A phenylalanine set in a helix, beside a stretch of proline-rich loops, marks the site considered here on the large ribosomal subunit protein uL22 of Picrophilus torridus. Its partner is a helical minibinder of 68 residues. All structures and binding effects described below are inferred by computation, and none is measured.

Target sequence: MKGYSIKEFPERSARARIREIDISLKDAVNVAHFLKGMDLDSAKNVLDNVIEKKVPVPYFRYMDSVSHRKGIGPGRYPVKAARAFKKLLEDVSANAEFKGLSDSLEIVHIAVSKGRMIKKYTPKAYGRAGAFFKDLVNLEVVVRESGEE

Starting binder sequence: DKIVKIYQFLHELYKRRSPEKVEELRQFLKENGFKLNEKIEKYLDEIENYPEKQMFAGKQLIKEIKKQ

Folding the sequences together gives this model.
């Protein structure tokens, strides 16, 4: 049996993506903003605590008026979105391990985008046709070995 | 757990800055055996006094706490 190593140096980053998931875009954007810049292990831990409703995710309010500054409203617990981000981080952790990266990883990119639109129907009877459209969500993350020594 | 409590303090401070709440967080850290080195004191000051740095400083505070 023969094994080969042909890399001159290991990759310093890993990435992961989840496409076309049915979660709230607003929830996803605020969770991504909350996780940005965290080390990977801390992000996983905080998501567990969000799912358990122990740690709230701050939601930002944006005013169109120049007279108002950005503010943070009451915290929320977007459990469905938090579970999705938890899986995303587990995937990137596995990818990093496969590439031989260290355990010291930080999130350098995390983003949310709209996916395809799907048609949904209301479950209750109404006086009008109950169809509406919803955008699915794409999630992506990049982690890198921490540059802090 | 201690890290959960720190996040809860930070959320209240993100919502409404309060020198009193920052002092409560400082005392919580001391009571739980964390050293308030120069970096941690810097981040606490930024959390208290600089709204534009507040979330970043909070994340850096947690990072420093976890090193201990």
């Amino acid at each position: 049996m023969k094994g080969y190593s042909i890399k001159e140096f290991p990759e310093r980053s890993a990435r992961a993506r989840i496409r076309e998931i049915d979660i709230s875009l607003k929830d996803a954007v605020n969770v991504a903003h909350f996780l940005k810049g965290m080390d990977l292990d801390s992000a996983k831990n905080v998501l567990d605590n969000v799912i358990e409703k122990k740690v709230p995710v701050p939601y930002f309010r944006y005013m169109d008026s120049v007279s108002h500054r950005k503010g943070i409203g009451p915290g929320r617990y977007p459990v469905k979105a938090a579970r999705a981000f938890k899986k995303l981080l587990e995937d990137v952790s596995a990818n990093a391990e496969f590439k031989g990266l260290s355990d010291s990883l930080e999130i350098v990119h995390i983003a949310v985008s709209k996916g395809r639109m799907i048609k949904k129907y209301t479950p209750k009877a109404y006086g009008r046709a109950g169809a509406f459209f919803k955008d699915l969500v794409n999630l992506e993350v990049v982690v890198r070995e921490s540059g802090e020594e | 757990d201690k890290i959960v409590k720190i996040y809860q303090f930070l959320h209240e401070l993100y919502k409404r800055r309060s020198p009193e709440k920052v002092e409560e967080l400082r005392q919580f850290l001391k009571e739980n055996g964390f050293k308030l080195n120069e970096k941690i004191e810097k981040y606490l000051d930024e959390i208290e006094n600089y709204p534009e740095k507040q979330m970043f400083a909070g994340k850096q505070l947690i990072k420093e706490i976890k090193k201990q």

The starting binder presents V4, Y7, Q8, H11 and Y14 from helix 1, and M55, K59 and K66 from helix 4. Each round makes substitutions in the working design, the best so far, and is judged against it.

## Round 1: Q8R/K15R

In helix 1, Q8 hydrogen-bonds to the backbone of target K54, while K15 grazes target I72, G73 and P74. Mutant Q8R/K15R shows enhanced predicted binding and becomes the working design. R8 keeps the hydrogen bond, and R15 rests against I72 and P74. Fuller contact with this loop may explain the gain, although neither substitution is tested alone.

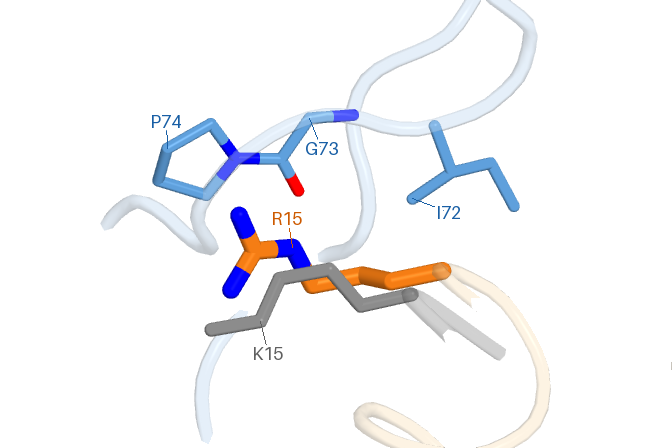
K15R beside target I72, G73 and P74, with the old side chain gray, the new one orange and target residues blue. In every panel, a dashed line is a polar contact in that particular model; the description keeps to bonds found in a majority of the models.

## Round 2: H11Y/K63R

Binder H11 lies against target P56, P58 and G75, and K63, on helix 4, brushes target D39, E106 and S146. With H11Y/K63R in place, predicted binding falls, and the pair is discarded. The variant cannot be placed reliably, so crowding by the larger tyrosine is only a conjecture.

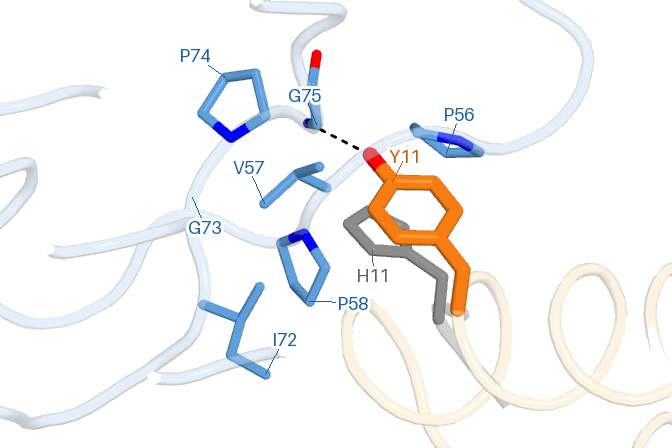
H11Y among target P56, P58, I72 and G75.

## Round 3: Y14H/K63E

These substitutions replace Y14, which contacts target I72, and K63, near target D39 and E106. The prediction flags a large possible loss of affinity, and neither is kept. No dependable structure emerges, but glutamate could be repelled by its acidic neighbours, and histidine offers I72 less hydrophobic surface.

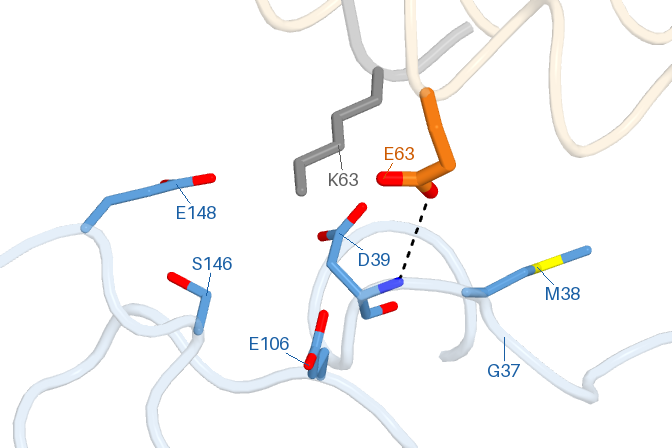
K63E near target D39, E106, S146 and E148.

## Round 4: V4S/H11V

Binder V4 touches target N49, K54 and V55, while H11 meets target P56, P58 and G75. The V4S/H11V variant is predicted to engage the target less strongly than the working design, which stands. Its placement is uncertain, though both substitutions plausibly reduce the surface available for packing.

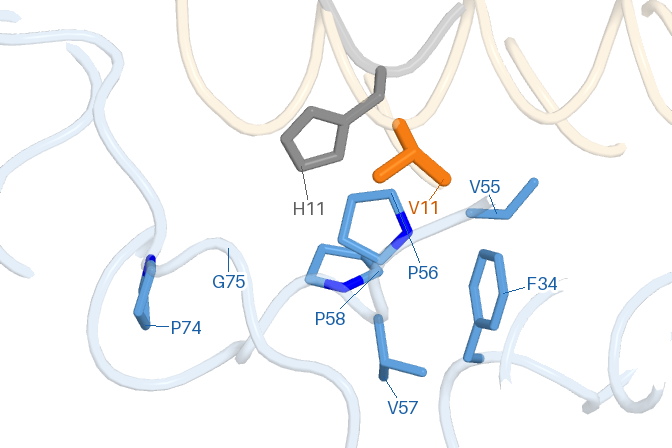
H11V facing target P56, P58 and G75.

## Round 5: Y7L/H11V

H11V recurs at the target's prolines, now with a leucine for Y7, whose ring meets target F34, V46 and V55. Y7L/H11V makes a far worse binder in the prediction and is dropped. There is no trustworthy pose, but the steeper loss than in round 4 suggests that leucine substitutes poorly for the ring on this hydrophobic patch.

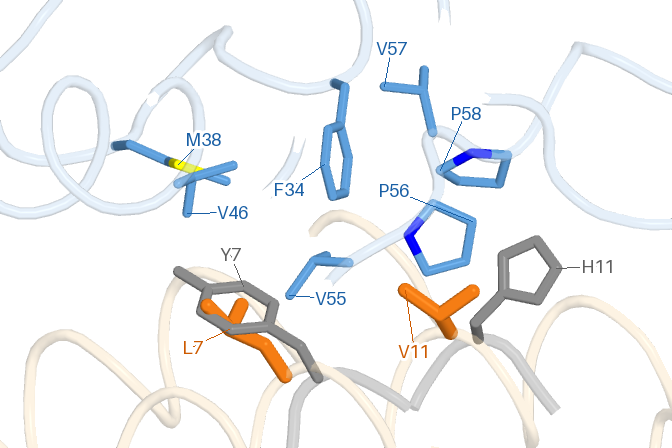
Y7L and H11V with target F34, V46, V55, P56 and P58.

## Round 6: R8N/K63G

Binder R8 bonds to the backbone of target K54, and K63 skirts target D39 and E106. Mutant R8N/K63G has greatly diminished predicted binding and is set aside. Its contacts are unresolved. Asparagine may be too short to reach K54, while glycine removes a positive charge and could destabilize helix 4.

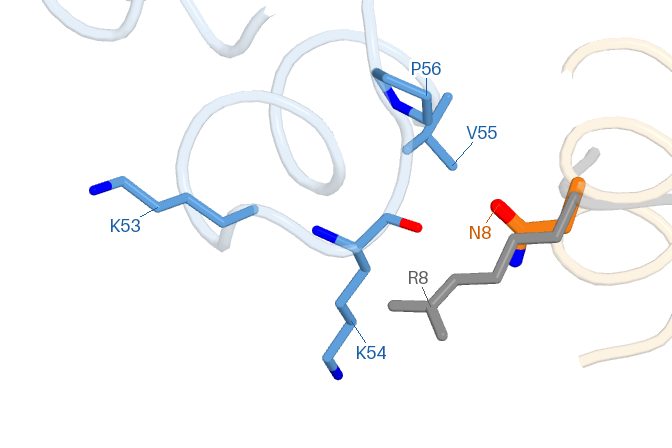
R8N beside target K53, K54, V55 and P56.

## Round 7: Q54A/F56E

Neither Q54 nor F56, both in binder helix 4, has a persistent contact with the target. With Q54A/F56E in place, predicted binding rises, and both are carried forward. The new residues also lack lasting contacts, so the interface does not explain the gain.

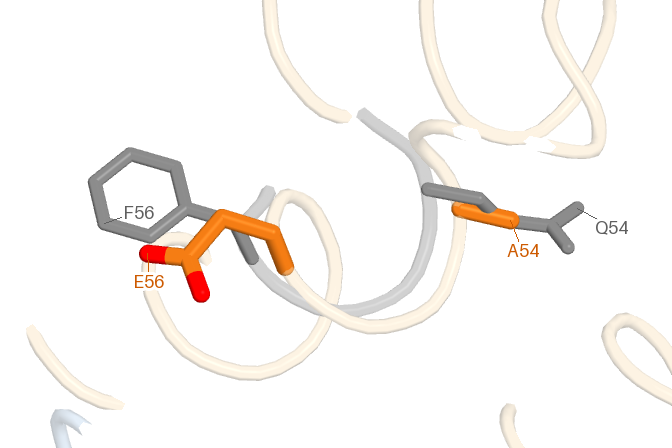
Q54A and F56E, with no target residue close enough to draw.

## Round 8: K59R

Binder K59 leans on target F34 and hydrogen-bonds to the backbone of target H33, F34 and K36. K59R is flagged for a large predicted loss of affinity, so lysine stays. Arginine retains only the bond to H33. Elsewhere, binder R15 loses target I72, while binder Y7 and M55 gain target M38 and F34, respectively. Lysine's compact ammonium group probably fits a cluster of backbone carbonyls that the broad, flat guanidinium cannot satisfy, despite its equal charge.

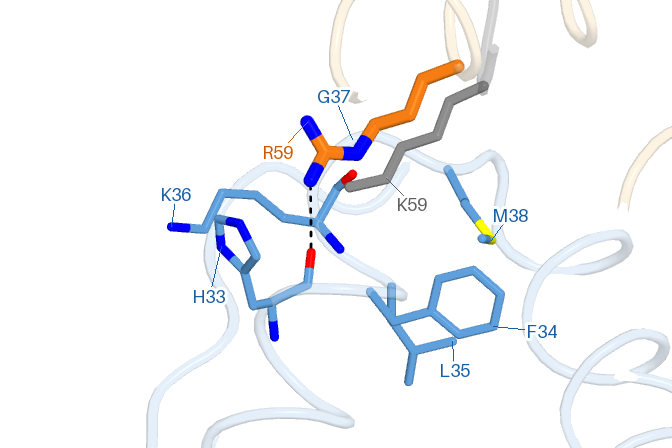
K59R against target H33, F34, K36 and M38.

## Round 9: Y7V/K63M

Binder Y7 covers target F34, V46 and V55, and K63 now forms a salt bridge with target E106. The Y7V/K63M variant is expected to engage the target far less strongly than the working design and is rejected. No reliable arrangement is found; losing the aromatic ring, the charge or both could be responsible.

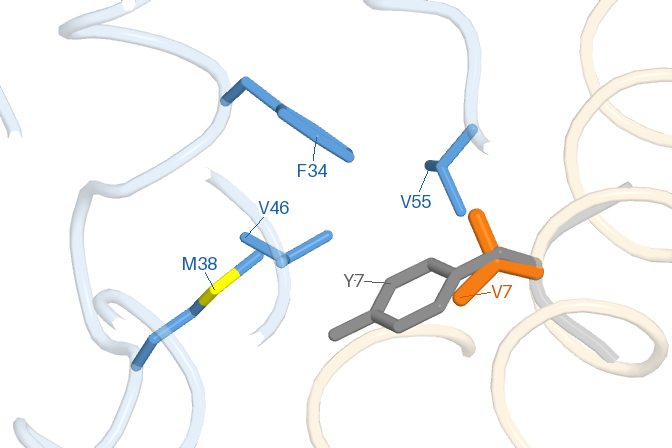
Y7V laid onto the earlier design's pose, near target F34, M38, V46 and V55.

## Round 10: R8K/R15Q

Binder R8 bonds to the backbone of target K54, and R15 lies along target I72, G73 and P74. R8K/R15Q brings essentially no change in predicted binding, and the arginines remain. K8 only grazes K54, whereas Q15 contacts I72 and G73 and hydrogen-bonds to the G73 backbone. The bond gained may offset the bond lost.

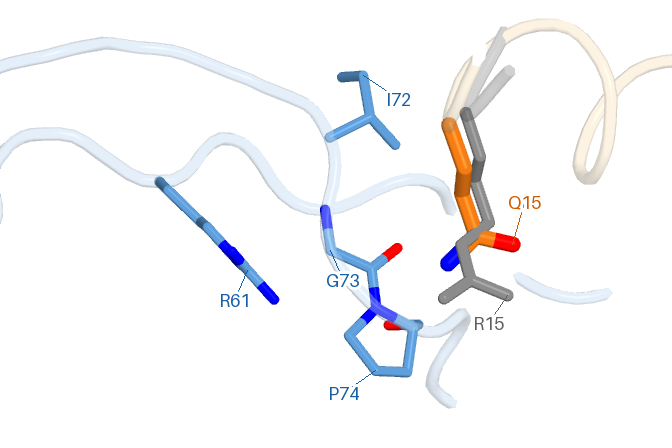
R15Q beside target R61, I72, G73 and P74.

## Round 11: H11F/Y14F

Phenylalanine replaces both H11, against target P56, P58 and G75, and Y14, against target I72. Mutant H11F/Y14F shows diminished computed binding and is not retained. F11 keeps the same neighbours, while F14 meets P58 instead of I72. Binder Y7 gains target M38, and binder V4 loses target K54. The polar groups of the original rings may suit these loops, with their exposed backbone, but the two effects cannot be separated.

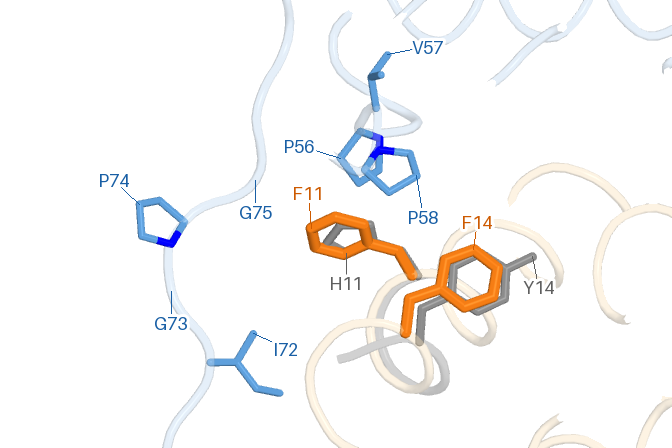
H11F and Y14F with target P56, P58, I72 and G75.

## Round 12: R8E/R15Y

This pair replaces R8, bonded to the backbone of target K54, and R15, on the target's I72–P74 loop. With R8E/R15Y in place, predicted binding falls sharply, and the working design is unchanged. The geometry is uncertain, but glutamate cannot donate a hydrogen bond to a backbone carbonyl, and tyrosine may fit the loop poorly.

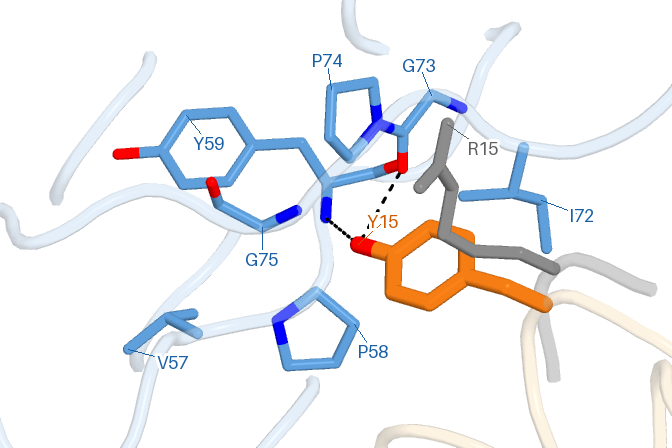
R15Y near target P58, I72, G73 and P74.

## Round 13: K66E

Near the end of helix 4, K66 hydrogen-bonds to target S42. The prediction flags K66E as a possible affinity gain, and it joins the working design. E66 keeps the S42 bond, and binder K63 gains a salt bridge to target D39. Serine can partner either charge, so the benefit may be indirect, through better positioning of K63.

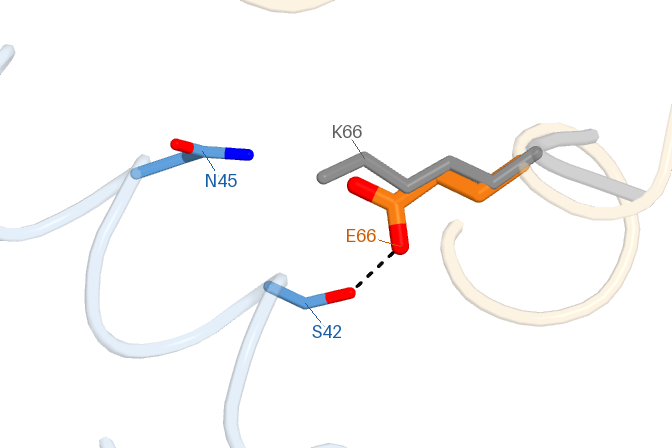
K66E beside target S42 and N45.

## Round 14: K59Y/K63L

Binder K59 bonds to the backbone of target H33, F34 and K36, while K63 now pairs with target D39, E106 and E148. The K59Y/K63L variant engages the target far less strongly than the working design in the prediction, and both lysines stay. Its pose is undetermined, but the loss probably reflects polar interactions that tyrosine and leucine cannot reproduce.

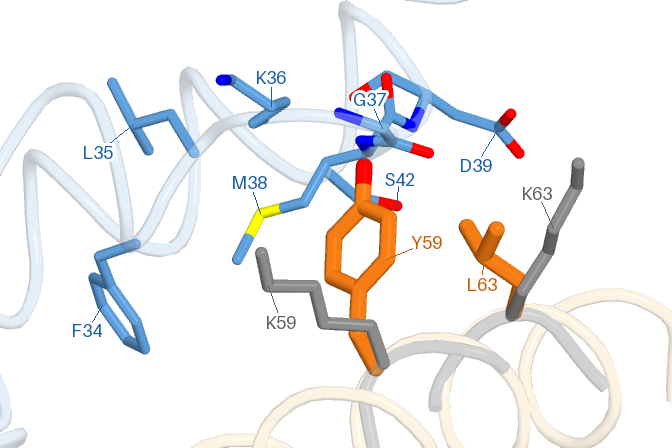
K59Y and K63L laid onto the earlier design's pose, near target F34, K36 and D39.

## Round 15: V4P/R17P

Binder V4 touches target N49, K54 and V55, whereas R17, in a binder loop, has no stable target contact. V4P/R17P gives a better predicted binder and is adopted. P4 touches only V55, and P17 makes no lasting contact. Binder H11 gains a hydrogen bond to the backbone of target G73, while R15 approaches the like-charged target R61. Prolines may stiffen the start of helix 1 and the following loop, though neither can be credited alone.

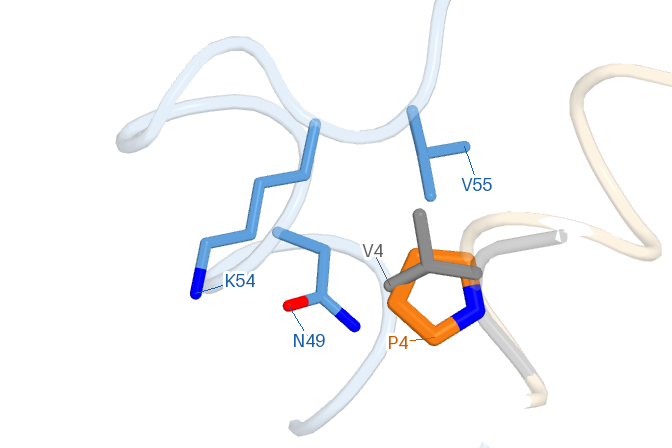
V4P beside target N49, K54 and V55.

## Round 16: K42R

K42, in binder helix 3, makes no sustained contact with the target. Mutant K42R shows roughly preserved predicted binding and is not taken up. Arginine likewise finds no partner, which probably explains the neutral result, although binder R15 is no longer close to target R61.

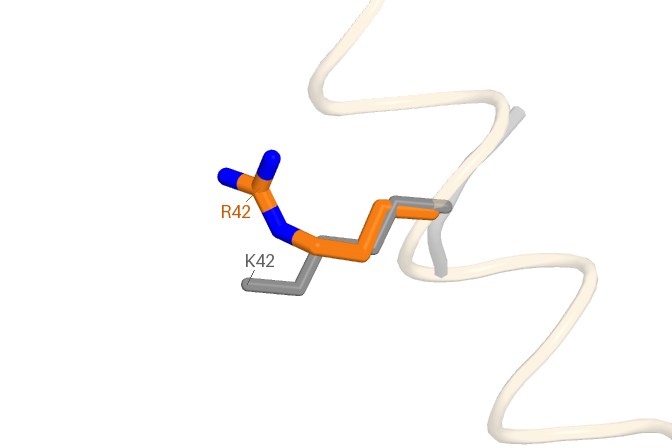
K42R, with no target residue near enough to show.

## The final design

The best design is that of round 15, carrying V4P/Q8R/K15R/R17P/Q54A/F56E/K66E. It is predicted to bind far better than the start, with a confidently modelled interface.

Final sequence: DKIPKIYRFLHELYRRPSPEKVEELRQFLKENGFKLNEKIEKYLDEIENYPEKAMEAGKQLIKEIEKQ

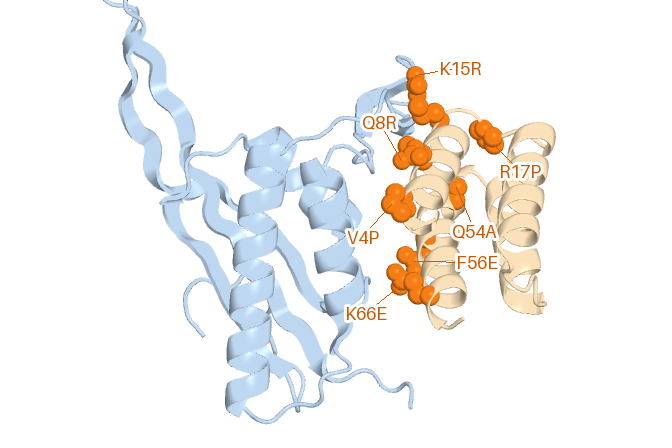
The final complex, with the target pale blue, the binder pale orange and side chains that differ from the start as orange spheres.

On binder helix 1, the predictions favor an aromatic Y7 over target F34, V46 and V55, and the polar rings of H11 and Y14 against the target loops around P58 and I72. Long hydrogen-bond donors suit positions 8 and 15, where lysine with glutamine serves about as well as two arginines. These preferences rest on paired substitutions, as do the gains from P4/P17 and, on helix 4, A54/E56.

The clearest predicted requirement on helix 4 is K59, bonded to the backbone of target H33, F34 and K36. Binder M55, never varied, covers target H33, P58 and F60. Further along, binder K63 and the untested K67 pair with target D39 and E148, and glutamate is preferred to lysine at position 66, opposite target S42. The predictions argue against replacing K59, even with arginine, and, less directly, against shrinking Y7, exchanging H11, placing a short or acidic residue at position 8, or removing the positive charge at position 63.